The target was the chemotaxis protein CheW from Desulfotomaculum sp.

Target sequence: MGQKQAVIFELDKVLYGIDIIEVQEIIRMVEITPVAESEFSTEGIVNLRGQVIPVMNLCRRLNLTTKDPDKDSRIIVTEHNGIKTGLVVDRVLEVGTYDEACTAPPGEIGFESRYLREIVKKQNNLWLILSLQELHQ

Starting nanobody, numbered sequentially along its chain: QVKLQESGGGLVQPGESLTLSCAVSVRLSSSIILGWYRQAPGKQREMVASITYSGRAIYLDSVKGRFTVSRDNTKNTVKLQMNSLKPEDTAIYYCNAKLFRGGELYHYWGQGTQVTVSS

Structure prediction before any mutation:
Amino acid sequence: MGQKQAVIFELDKVLYGIDIIEVQEIIRMVEITPVAESEFSTEGIVNLRGQVIPVMNLCRRLNLTTKDPDKDSRIIVTEHNGIKTGLVVDRVLEVGTYDEACTAPPGEIGFESRYLREIVKKQNNLWLILSLQELHQ
Amino acid sequence: QVKLQESGGGLVQPGESLTLSCAVSVRLSSSIILGWYRQAPGKQREMVASITYSGRAIYLDSVKGRFTVSRDNTKNTVKLQMNSLKPEDTAIYYCNAKLFRGGELYHYWGQGTQVTVSS
């Protein structure tokens, strides 16, 4: 019973994941209201059915190459400890299922990032599973 | 179409327990996340607990240690055991299913069941 699932998405042509249990919605890009004096990774806020939700650009948060949003871009709305946050990603691919036994800590592949919870080795792919707790610090 | 039917709500005294149950109209699969949300008058609906097919669960901080979510994949049910109830837990409780398919996420909701904890 060590099976896990993640929403798999692309940032700068690399595959990342967020634990499925933390994902609330996946929406197309909408107009984001900028917020003055916000952090570099903050895109602004959106009003989602009367709820004001902060939106982060995940490429900027992870110091990756960024692009202007296009038709494939999505906002993944996550919830962690009762707090909702929107994450701009380059493209959402699938829900991936993996066994805990098929995971490795980030340091095992010679790359460490505070934002990574674990690495999933699938046949010909790696999925970099993110920590929402670390993303929000 | 997924249909959800809650039961088990009611009026209780502080410190008492209730068990909510929800019947799900479709066979439960690994692509379905089940959970419980609540909405008090004048407040936004909030997640109380969510549970995966394998039984991994998360909880709203204010209910951790008091509430336990469980699912029975053979009976197509999800339950919320609510212990040490407080007046702050008074709300309509909704059963929820999240279905992930093809990169899309769909929500299904029950009609809700009232839980009232007297002050």
């Amino acid at each position: 019973m060590g099976q896990k699932q993640a929403v798999i998405f692309e940032l700068d042509k690399v595959l990342y994941g967020i634990d499925i249990i933390e994902v609330q919605e996946i929406i197309r890009m909408v107009e984001i209201t900028p917020v003055a004096e916000s952090e570099f990774s903050t895109e602004g806020i959106v009003n989602l059915r009367g709820q004001v939700i902060p939106v982060m650009n995940l490429c900027r948060r992870l110091n990756l190459t960024t692009k202007d949003p296009d038709k494939d871009s999505r906002i993944i709305v996550t919830e962690h400890n009762g707090i909702k946050t929107g994450l701009v990603v380059d493209r959402v691919l699938e829900v991936g299922t993996y066994d805990e036994a098929c995971t490795a800590p980030p340091g095992e592949i010679g790359f460490e990032s505070r934002y990574l919870r674990e690495i999933v080795k699938k046949q010909n792919n790696l999925w970099l599973i993110l920590s929402l707790q670390e993303l929000h610090q | 179409q997924v249909k959800l039917q809650e039961s088990g709500g009611g009026l209780v005294q502080p410190g008492e327990s209730l068990t909510l149950s929800c019947a799900v109209s479709v066979r439960l699969s690994s692509s379905i996340i089940l959970g419980w949300y609540r909405q008090a008058p004048g407040k936004q609906r909030e997640m109380v607990a969510s549970i995966t097919y394998s039984g991994r669960a998360i909880y709203l901080d204010s209910v951790k240690g008091r509430f336990t979510v469980s699912r029975d994949n053979t009976k197509n049910t999800v339950k919320l055991q609510m212990n040490s109830l407080k007046p702050e837990d008074t709300a309509i409780y909704y059963c929820n299913a999240k279905l992930f398919r093809g990169g899309e996420l769909y929500h299904y909701w029950g009609q809700g069941t009232q839980v009232t904890v007297s002050s």

All structures and binding effects described here came from computation, not measurement.

## Design 1: S30D+S50W

The binder's Ser30, in CDR1, made a backbone hydrogen bond to target Gln5, and its Ser50, in CDR2, rested against target Ile21. Against the starting nanobody, S30D+S50W likely lost heavily on binding. No reliable complex emerged. Tryptophan may have been too bulky beside Ile21, though its effect could not be separated from the aspartate's.

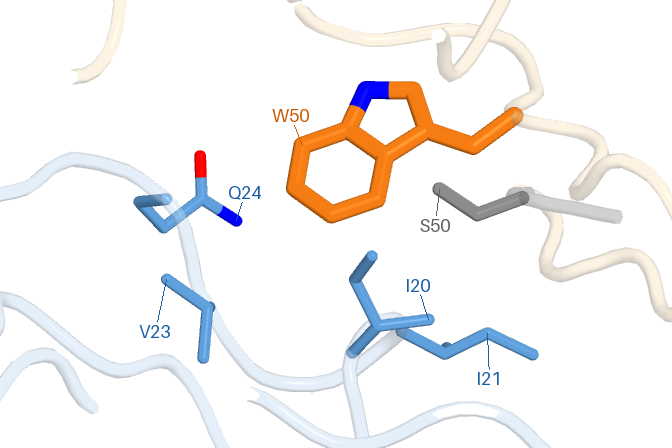
S50W near target Ile20, Ile21, Val23 and Gln24, with the old side chain gray, the new one orange and target residues blue. Here and below, any dashes link polar atoms that lie close in one sampled model; a bond that most other predictions lack is treated as absent in the text.

## Design 2: K98D+F100L

In CDR3, Lys98 hydrogen-bonded to the backbone of target Val23, while Phe100 covered target Val7, Ile20, Val23 and Val95. In silico, this variant's affinity fell far below that of the current lead, still the starting sequence. Its placement was uncertain. Aspartate cannot donate a hydrogen bond to a backbone carbonyl, and leucine offers less nonpolar surface, so either could have hurt.

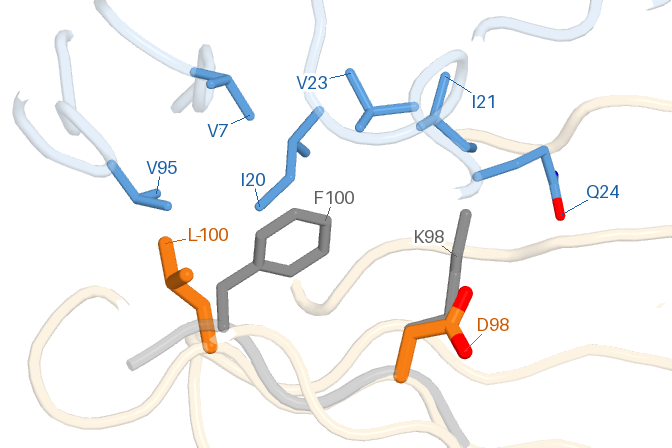
K98D+F100L overlaid on the lead's pose, near target Val7, Ile20, Val23 and Val95.

## Design 3: S30T+L105N

These substitutions replaced Ser30, the partner of target Gln5, and CDR3's Leu105, which lay along target Val23 through Ile26. The modelled interaction lost strength against the current lead. No dependable pose was found, but a polar amide probably suited target Val23 and Ile26 less well than leucine.

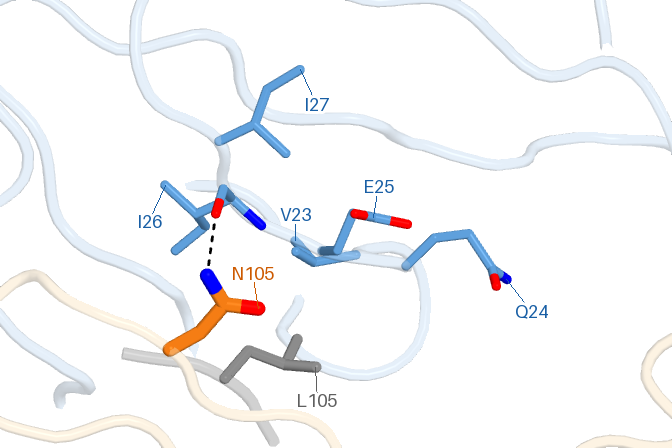
L105N beside target Val23 through Ile27.

## Design 4: S54R+I58A+H107E

In CDR2, Ser54 hydrogen-bonded to the backbone of target Gln3 and Ile58 leaned on target Ile21. CDR3's His107 bonded to the backbone of target Gln24. Under S54R+I58A+H107E, predicted affinity moved sharply downward. The binder had no well-defined position, perhaps because separate parts of the interface were disturbed at once.

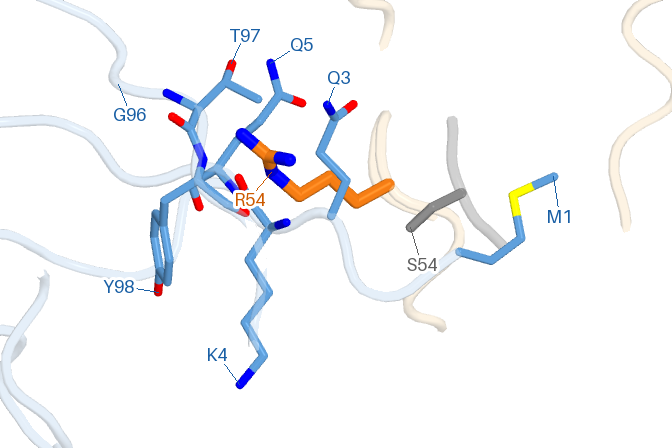
S54R overlaid on the lead's pose, near target Gln3, Gln5 and Thr97.

## Design 5: I33R+G103E+H107L

Changes were made to CDR1's Ile33, which touched target Ile20; CDR3's Gly103, which grazed target Ile26, Val92 and Leu93; and His107, bonded to target Gln24. The computed outcome was a steep decline in binding, with no trustworthy pose. Plausible costs included a charge beside nonpolar Ile20 and the loss of histidine's hydrogen bond.

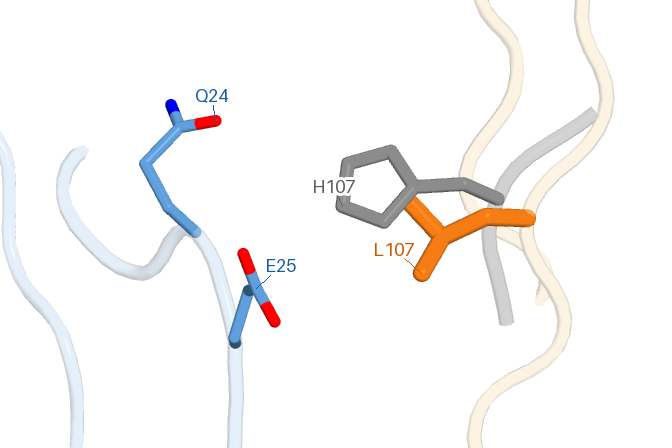
H107L overlaid on the lead's pose, beside target Gln24 and Glu25.

## Design 6: S30R+I33F+F100Y

Binder Ser30 contacted target Gln5, Ile33 met target Ile20, and Phe100 covered the target's nonpolar patch of Val7, Ile20, Val23 and Val95. Against the current lead, S30R+I33F+F100Y likely lost on binding.

The binder shifted. Arg30 found no steady partner, Phe33 met target Val95, and Tyr100 lay on target Val92, Glu94 and Val95. Binder Glu104 gained a salt bridge to target Arg28, and Gly103 a backbone hydrogen bond to target Arg74. These apparently did not repay the packing lost around target Ile20, Ile21 and Val23.

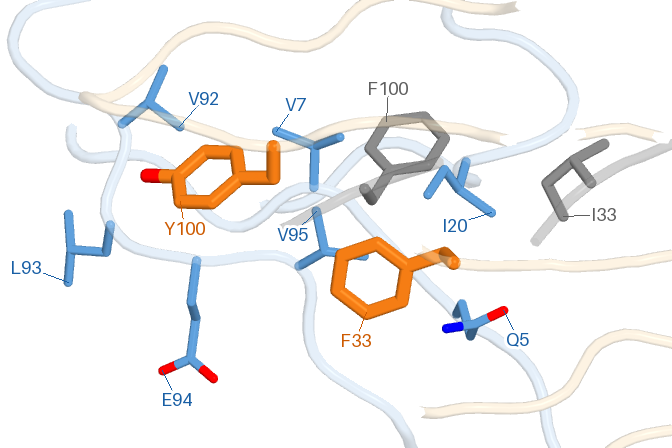
I33F+F100Y with target Ile20, Val92, Glu94 and Val95.

## Design 7: I51L+I58L+F100L

CDR2's Ile51 only brushed target Ile21, Ile58 packed against it, and Phe100 occupied the nonpolar patch. In silico, the variant with leucine at these positions fell far below the current lead in affinity. No convincing complex formed. Since every substitution preserved hydrophobicity, side-chain shape and size probably mattered too.

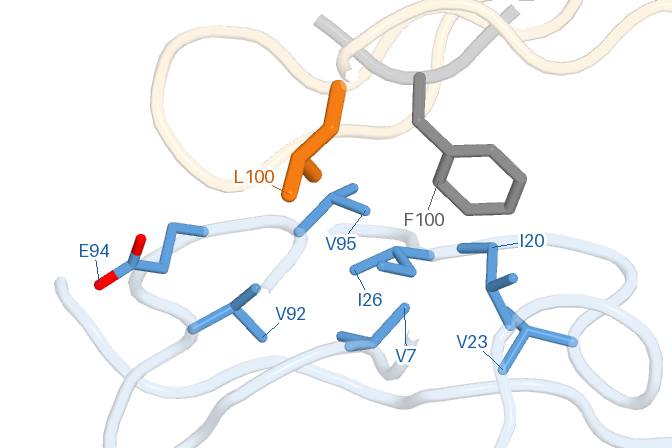
F100L among target Val7, Ile20, Val23 and Val95.

## Design 8: S54K+L105P

The binder's Ser54 bonded to target Gln3, and its Leu105 followed target Val23 through Ile26. The predicted interaction of S54K+L105P was much weaker than the current lead's, and its geometry was unresolved. Proline restricts the backbone and may have distorted CDR3, although the lysine could also have contributed.

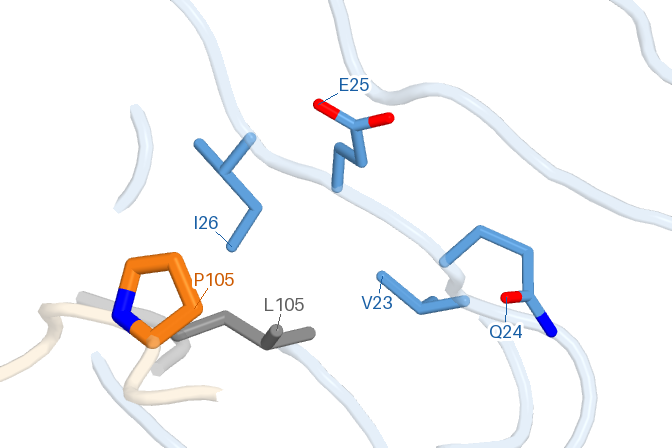
L105P overlaid on the lead's pose, along target Val23 through Ile26.

## Design 9: L99R+F100N

CDR3's Leu99 had no steady target contact, whereas Phe100 sat on target Val7, Ile20, Val23 and Val95. Under L99R+F100N, predicted affinity moved upward, and this design became the current lead.

Arg99 also lacked a steady partner, and Asn100 kept only target Val95. The framework gained backbone hydrogen bonds from Met47 to target Glu79 and from Asp61 to target Asn81, which binder Leu60 also touched. Leu105 now rested on target Ile20 and Val23. The framework contacts may have compensated for the lost ring, but contacts at the substituted positions did not explain the gain.

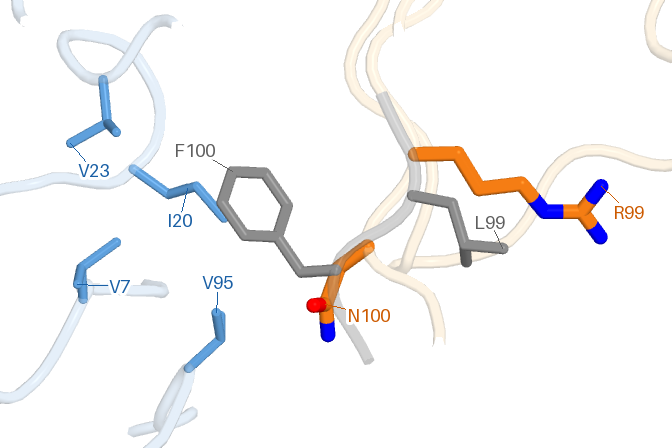
L99R+F100N near target Val7, Ile20, Val23 and Val95.

## Design 10: I58L+L105Y

In the new lead, Ile58 met target Ile21, and Leu105 met target Ile20 and Val23. They were changed to leucine and tyrosine, respectively, and the computed outcome was a large decline in binding. The binder could not be placed reliably. Altered branching at 58 or a hydroxyl facing nonpolar surface might have been responsible.

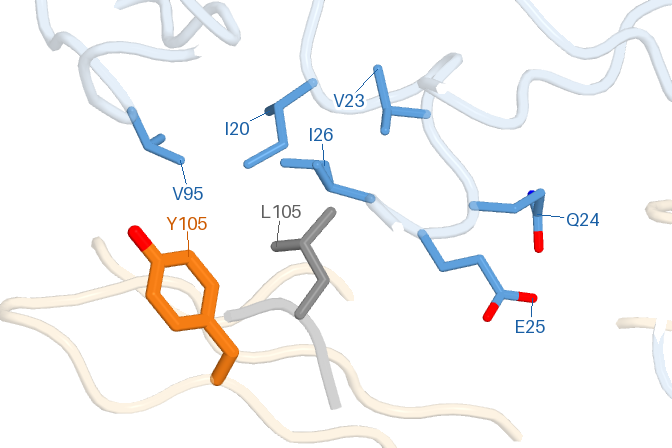
L105Y overlaid on the lead's pose, near target Ile20, Val23, Ile26 and Val95.

## Design 11: S54D+L105F

Binder Ser54 now only skimmed target Met1 and Gln3, while Leu105 lay on target Ile20 and Val23. Against the current lead, S54D+L105F likely won on binding, and both substitutions were carried forward.

Asp54 hydrogen-bonded to the backbone of target Gln3, and Phe105 spread over target Val7, Ile20, Val23, Glu25, Ile26 and Val95. Lys98 added a bond to the backbone of target Ile21, and Asn100 reached target Ile20. The new ring plausibly refilled the patch that Phe100 had vacated, though Asp54 may have shared the credit.

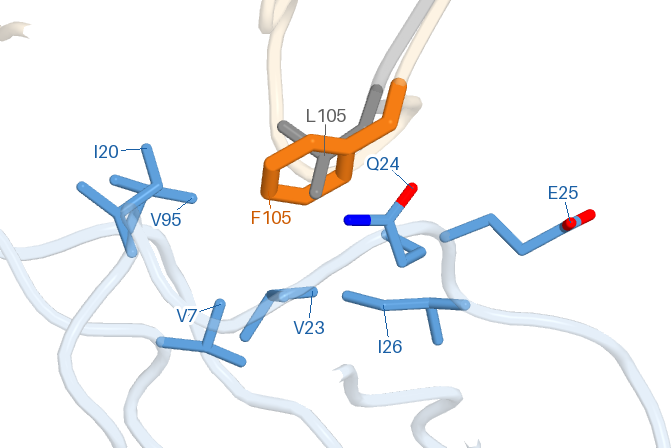
L105F against target Val7, Ile20, Val23, Ile26 and Val95.

## Design 12: S31T+K98R+F105M

CDR1's Ser31 had no stable partner, Lys98 bonded to the target backbone at Ile20, Ile21 and Val23, and Phe105 filled the nonpolar patch. In silico, this variant's affinity declined relative to the current lead.

Thr31 grazed target Gln5, and Arg98 kept the bonds to target Ile21 and Val23. Met105 touched target Ile20 and Val23 through Glu25 but missed Val7, Ile26 and Val95, while Asn100 left target Ile20. Thinner nonpolar coverage was a likely cause.

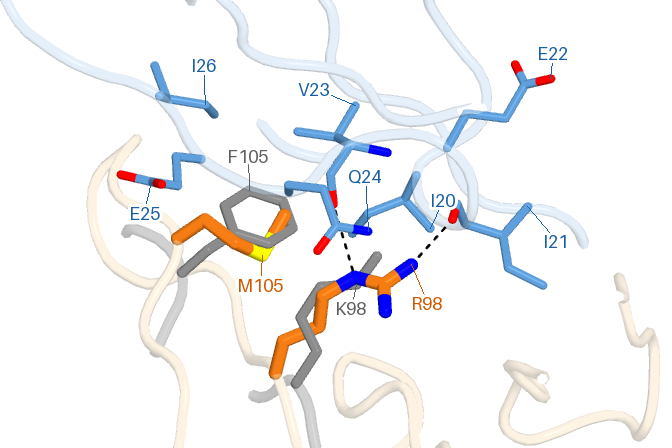
K98R+F105M along target Ile20 through Ile26.

## Design 13: I58L+K98E+G103R

Binder Ile58 pressed on target Ile21, Lys98 bonded to the target backbone, and Gly103 lightly touched target Ile26 and Val95. The variant's modelled interaction lost much of the current lead's strength, with no credible pose. Like aspartate in design 2, glutamate at 98 would have faced carbonyl oxygens with a negative charge and no donor.

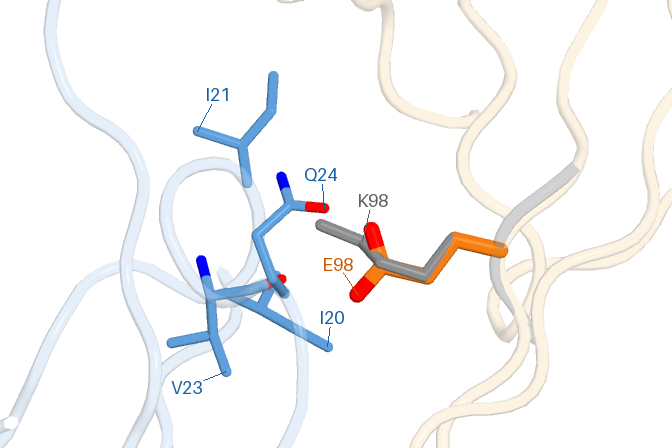
K98E overlaid on the lead's pose, near target Ile20, Ile21, Val23 and Gln24.

## Design 14: R56S+G103A+F105L

CDR2's Arg56 formed a salt bridge with target Asp19, Gly103 brushed target Ile26 and Val95, and Phe105 covered the nonpolar patch. Under R56S+G103A+F105L, expected affinity dropped steeply.

The binder adopted a different pose, with Ser56 grazing target Ile26 and Arg28, Ala103 grazing target Gln51, and Leu105 on target Gln24. Leucine had served at 105 in earlier leads, so losing the salt bridge was a reasonable suspect, though it was not tested alone.

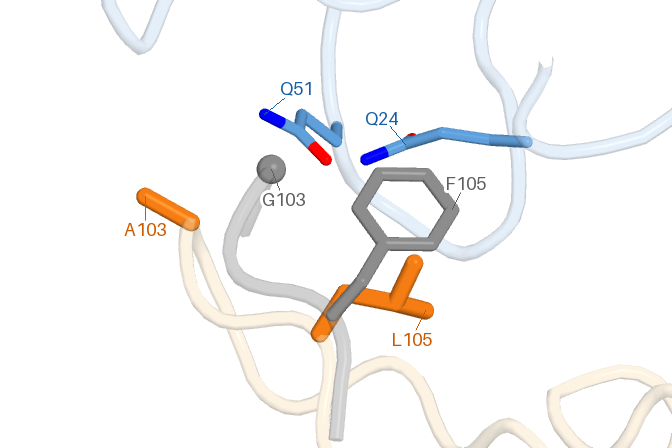
G103A+F105L near target Gln24 and Gln51, with the old binder overlaid on the new pose.

## Design 15: D54R+I58A+F105P

This design changed the binder's Asp54, bonded to target Gln3; Ile58, against target Ile21; and Phe105, on the nonpolar patch. The predicted result was a severe decline in binding. No clear arrangement emerged, and alanine and proline probably removed too much packing surface.

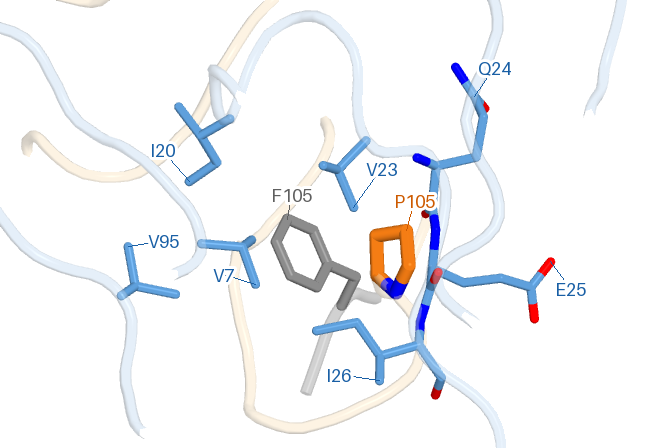
F105P overlaid on the lead's pose, near target Val7, Ile20, Val23 and Ile26.

## Design 16: D54H+K98E+G103I

The binder's Asp54 and Lys98 bonded to the target backbone, at Gln3 and at Ile20, Ile21 and Val23 respectively, while Gly103 skimmed target Ile26 and Val95. Against the current lead, D54H+K98E+G103I likely lost on binding by a wide margin. Its contacts could not be assigned, but the result again suggested that an acid suited position 98 poorly.

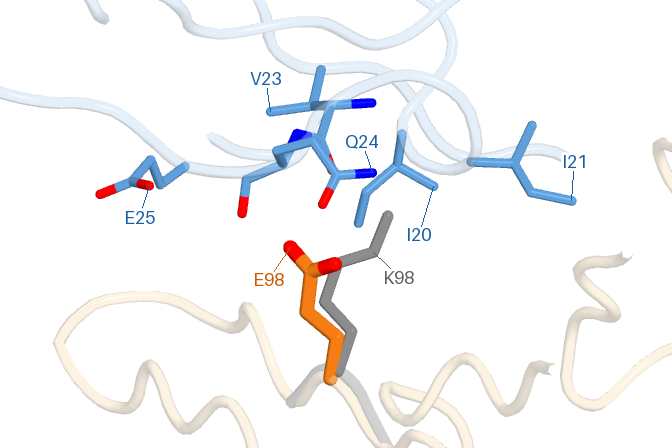
K98E overlaid on the lead's pose, beside target Ile20, Ile21 and Val23 through Glu25.

## Design 17: S50Y+I58L

Binder Ser50 and Ile58 both sat against target Ile21. In silico, the affinity of S50Y+I58L fell far below the current lead's, and no settled pose was found. Tyrosine may have crowded Ile21, as proposed for tryptophan, but every other design containing I58L had also fared badly.

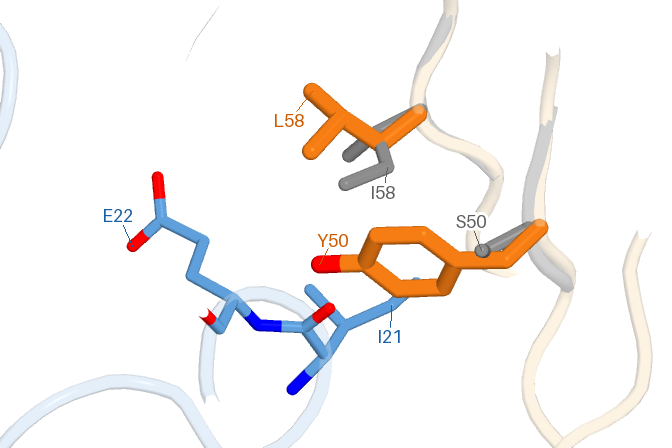
S50Y+I58L overlaid on the lead's pose, beside target Ile21 and Glu22.

## Design 18: K98R+N100F+F105M

Binder Lys98 bonded to the target backbone at Ile20, Ile21 and Val23, Asn100 touched target Ile20 and Val95, and Phe105 covered the nonpolar patch. The predicted interaction of K98R+N100F+F105M gained strength over the current lead, which it replaced.

The pose shifted. Arg98 bonded to the backbone of target Ile21 and Val23 and lay against Gln24. Phe100 covered target Ile26, Val92, Glu94 and Val95. Met105 packed against target Ile20, Val23, Glu25 and Ile26, making a main-chain hydrogen bond with the Ile26 backbone. Binder Glu104 gained a salt bridge to target Arg28 and Tyr106 met target Ile27, while Ile33, Gln44 and Met47 lost contacts with target Ile21, Gln51 and Glu79, respectively.

K98R+F105M had lost in design 12, alongside Thr31 and Asn100. This suggested that methionine worked best with a ring at 100 covering the neighbouring surface, although position 31 also differed.

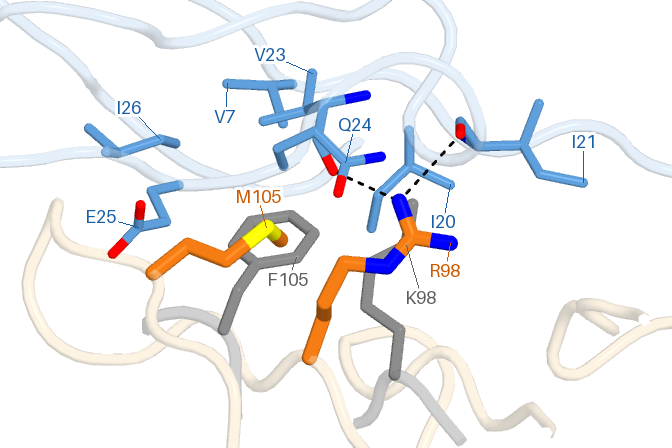
K98R+F105M with target Ile20, Ile21 and Val23 through Ile26.

## What the predictions favored

Design 18 was the best overall. It carried S54D+K98R+L99R+L105M and was predicted to bind far better than the start, with a confidently modelled interface.

Final sequence: QVKLQESGGGLVQPGESLTLSCAVSVRLSSSIILGWYRQAPGKQREMVASITYDGRAIYLDSVKGRFTVSRDNTKNTVKLQMNSLKPEDTAIYYCNARRFRGGEMYHYWGQGTQVTVSS

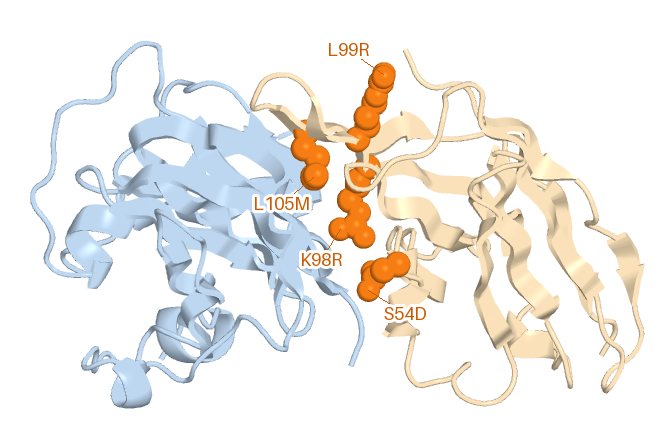
The final complex, with the target pale blue, the binder pale orange and side chains differing from the start as orange spheres.

Because substitutions always came in groups, preferences at single positions remained inferences. In CDR3, the predictions favored broad nonpolar coverage of target Ile20, Val23, Ile26 and Val95, supplied by Phe105 beside Asn100 or, in the best design, by Met105 with Phe100. They favored a positively charged hydrogen-bond donor, lysine or arginine, at binder position 98, facing the target backbone. Around this core, His107 bonded to target Gln24, Tyr106 met target Ile27, and Glu104 paired with target Arg28, although that salt bridge had not rescued design 6.

In the other loops, the favored binder kept Ile33 on target Ile20, Thr52 and Ile58 on target Ile21, Asp54 by target Gln3, and Arg56 paired with target Asp19. The predictions disfavored designs with an acid at 98, leucine at 100, proline, asparagine or tyrosine at 105, a large aromatic at 50, or a basic residue at 54. They also went against every design that replaced Arg56, Gly103, His107 or Ile58, even when that isoleucine merely became leucine.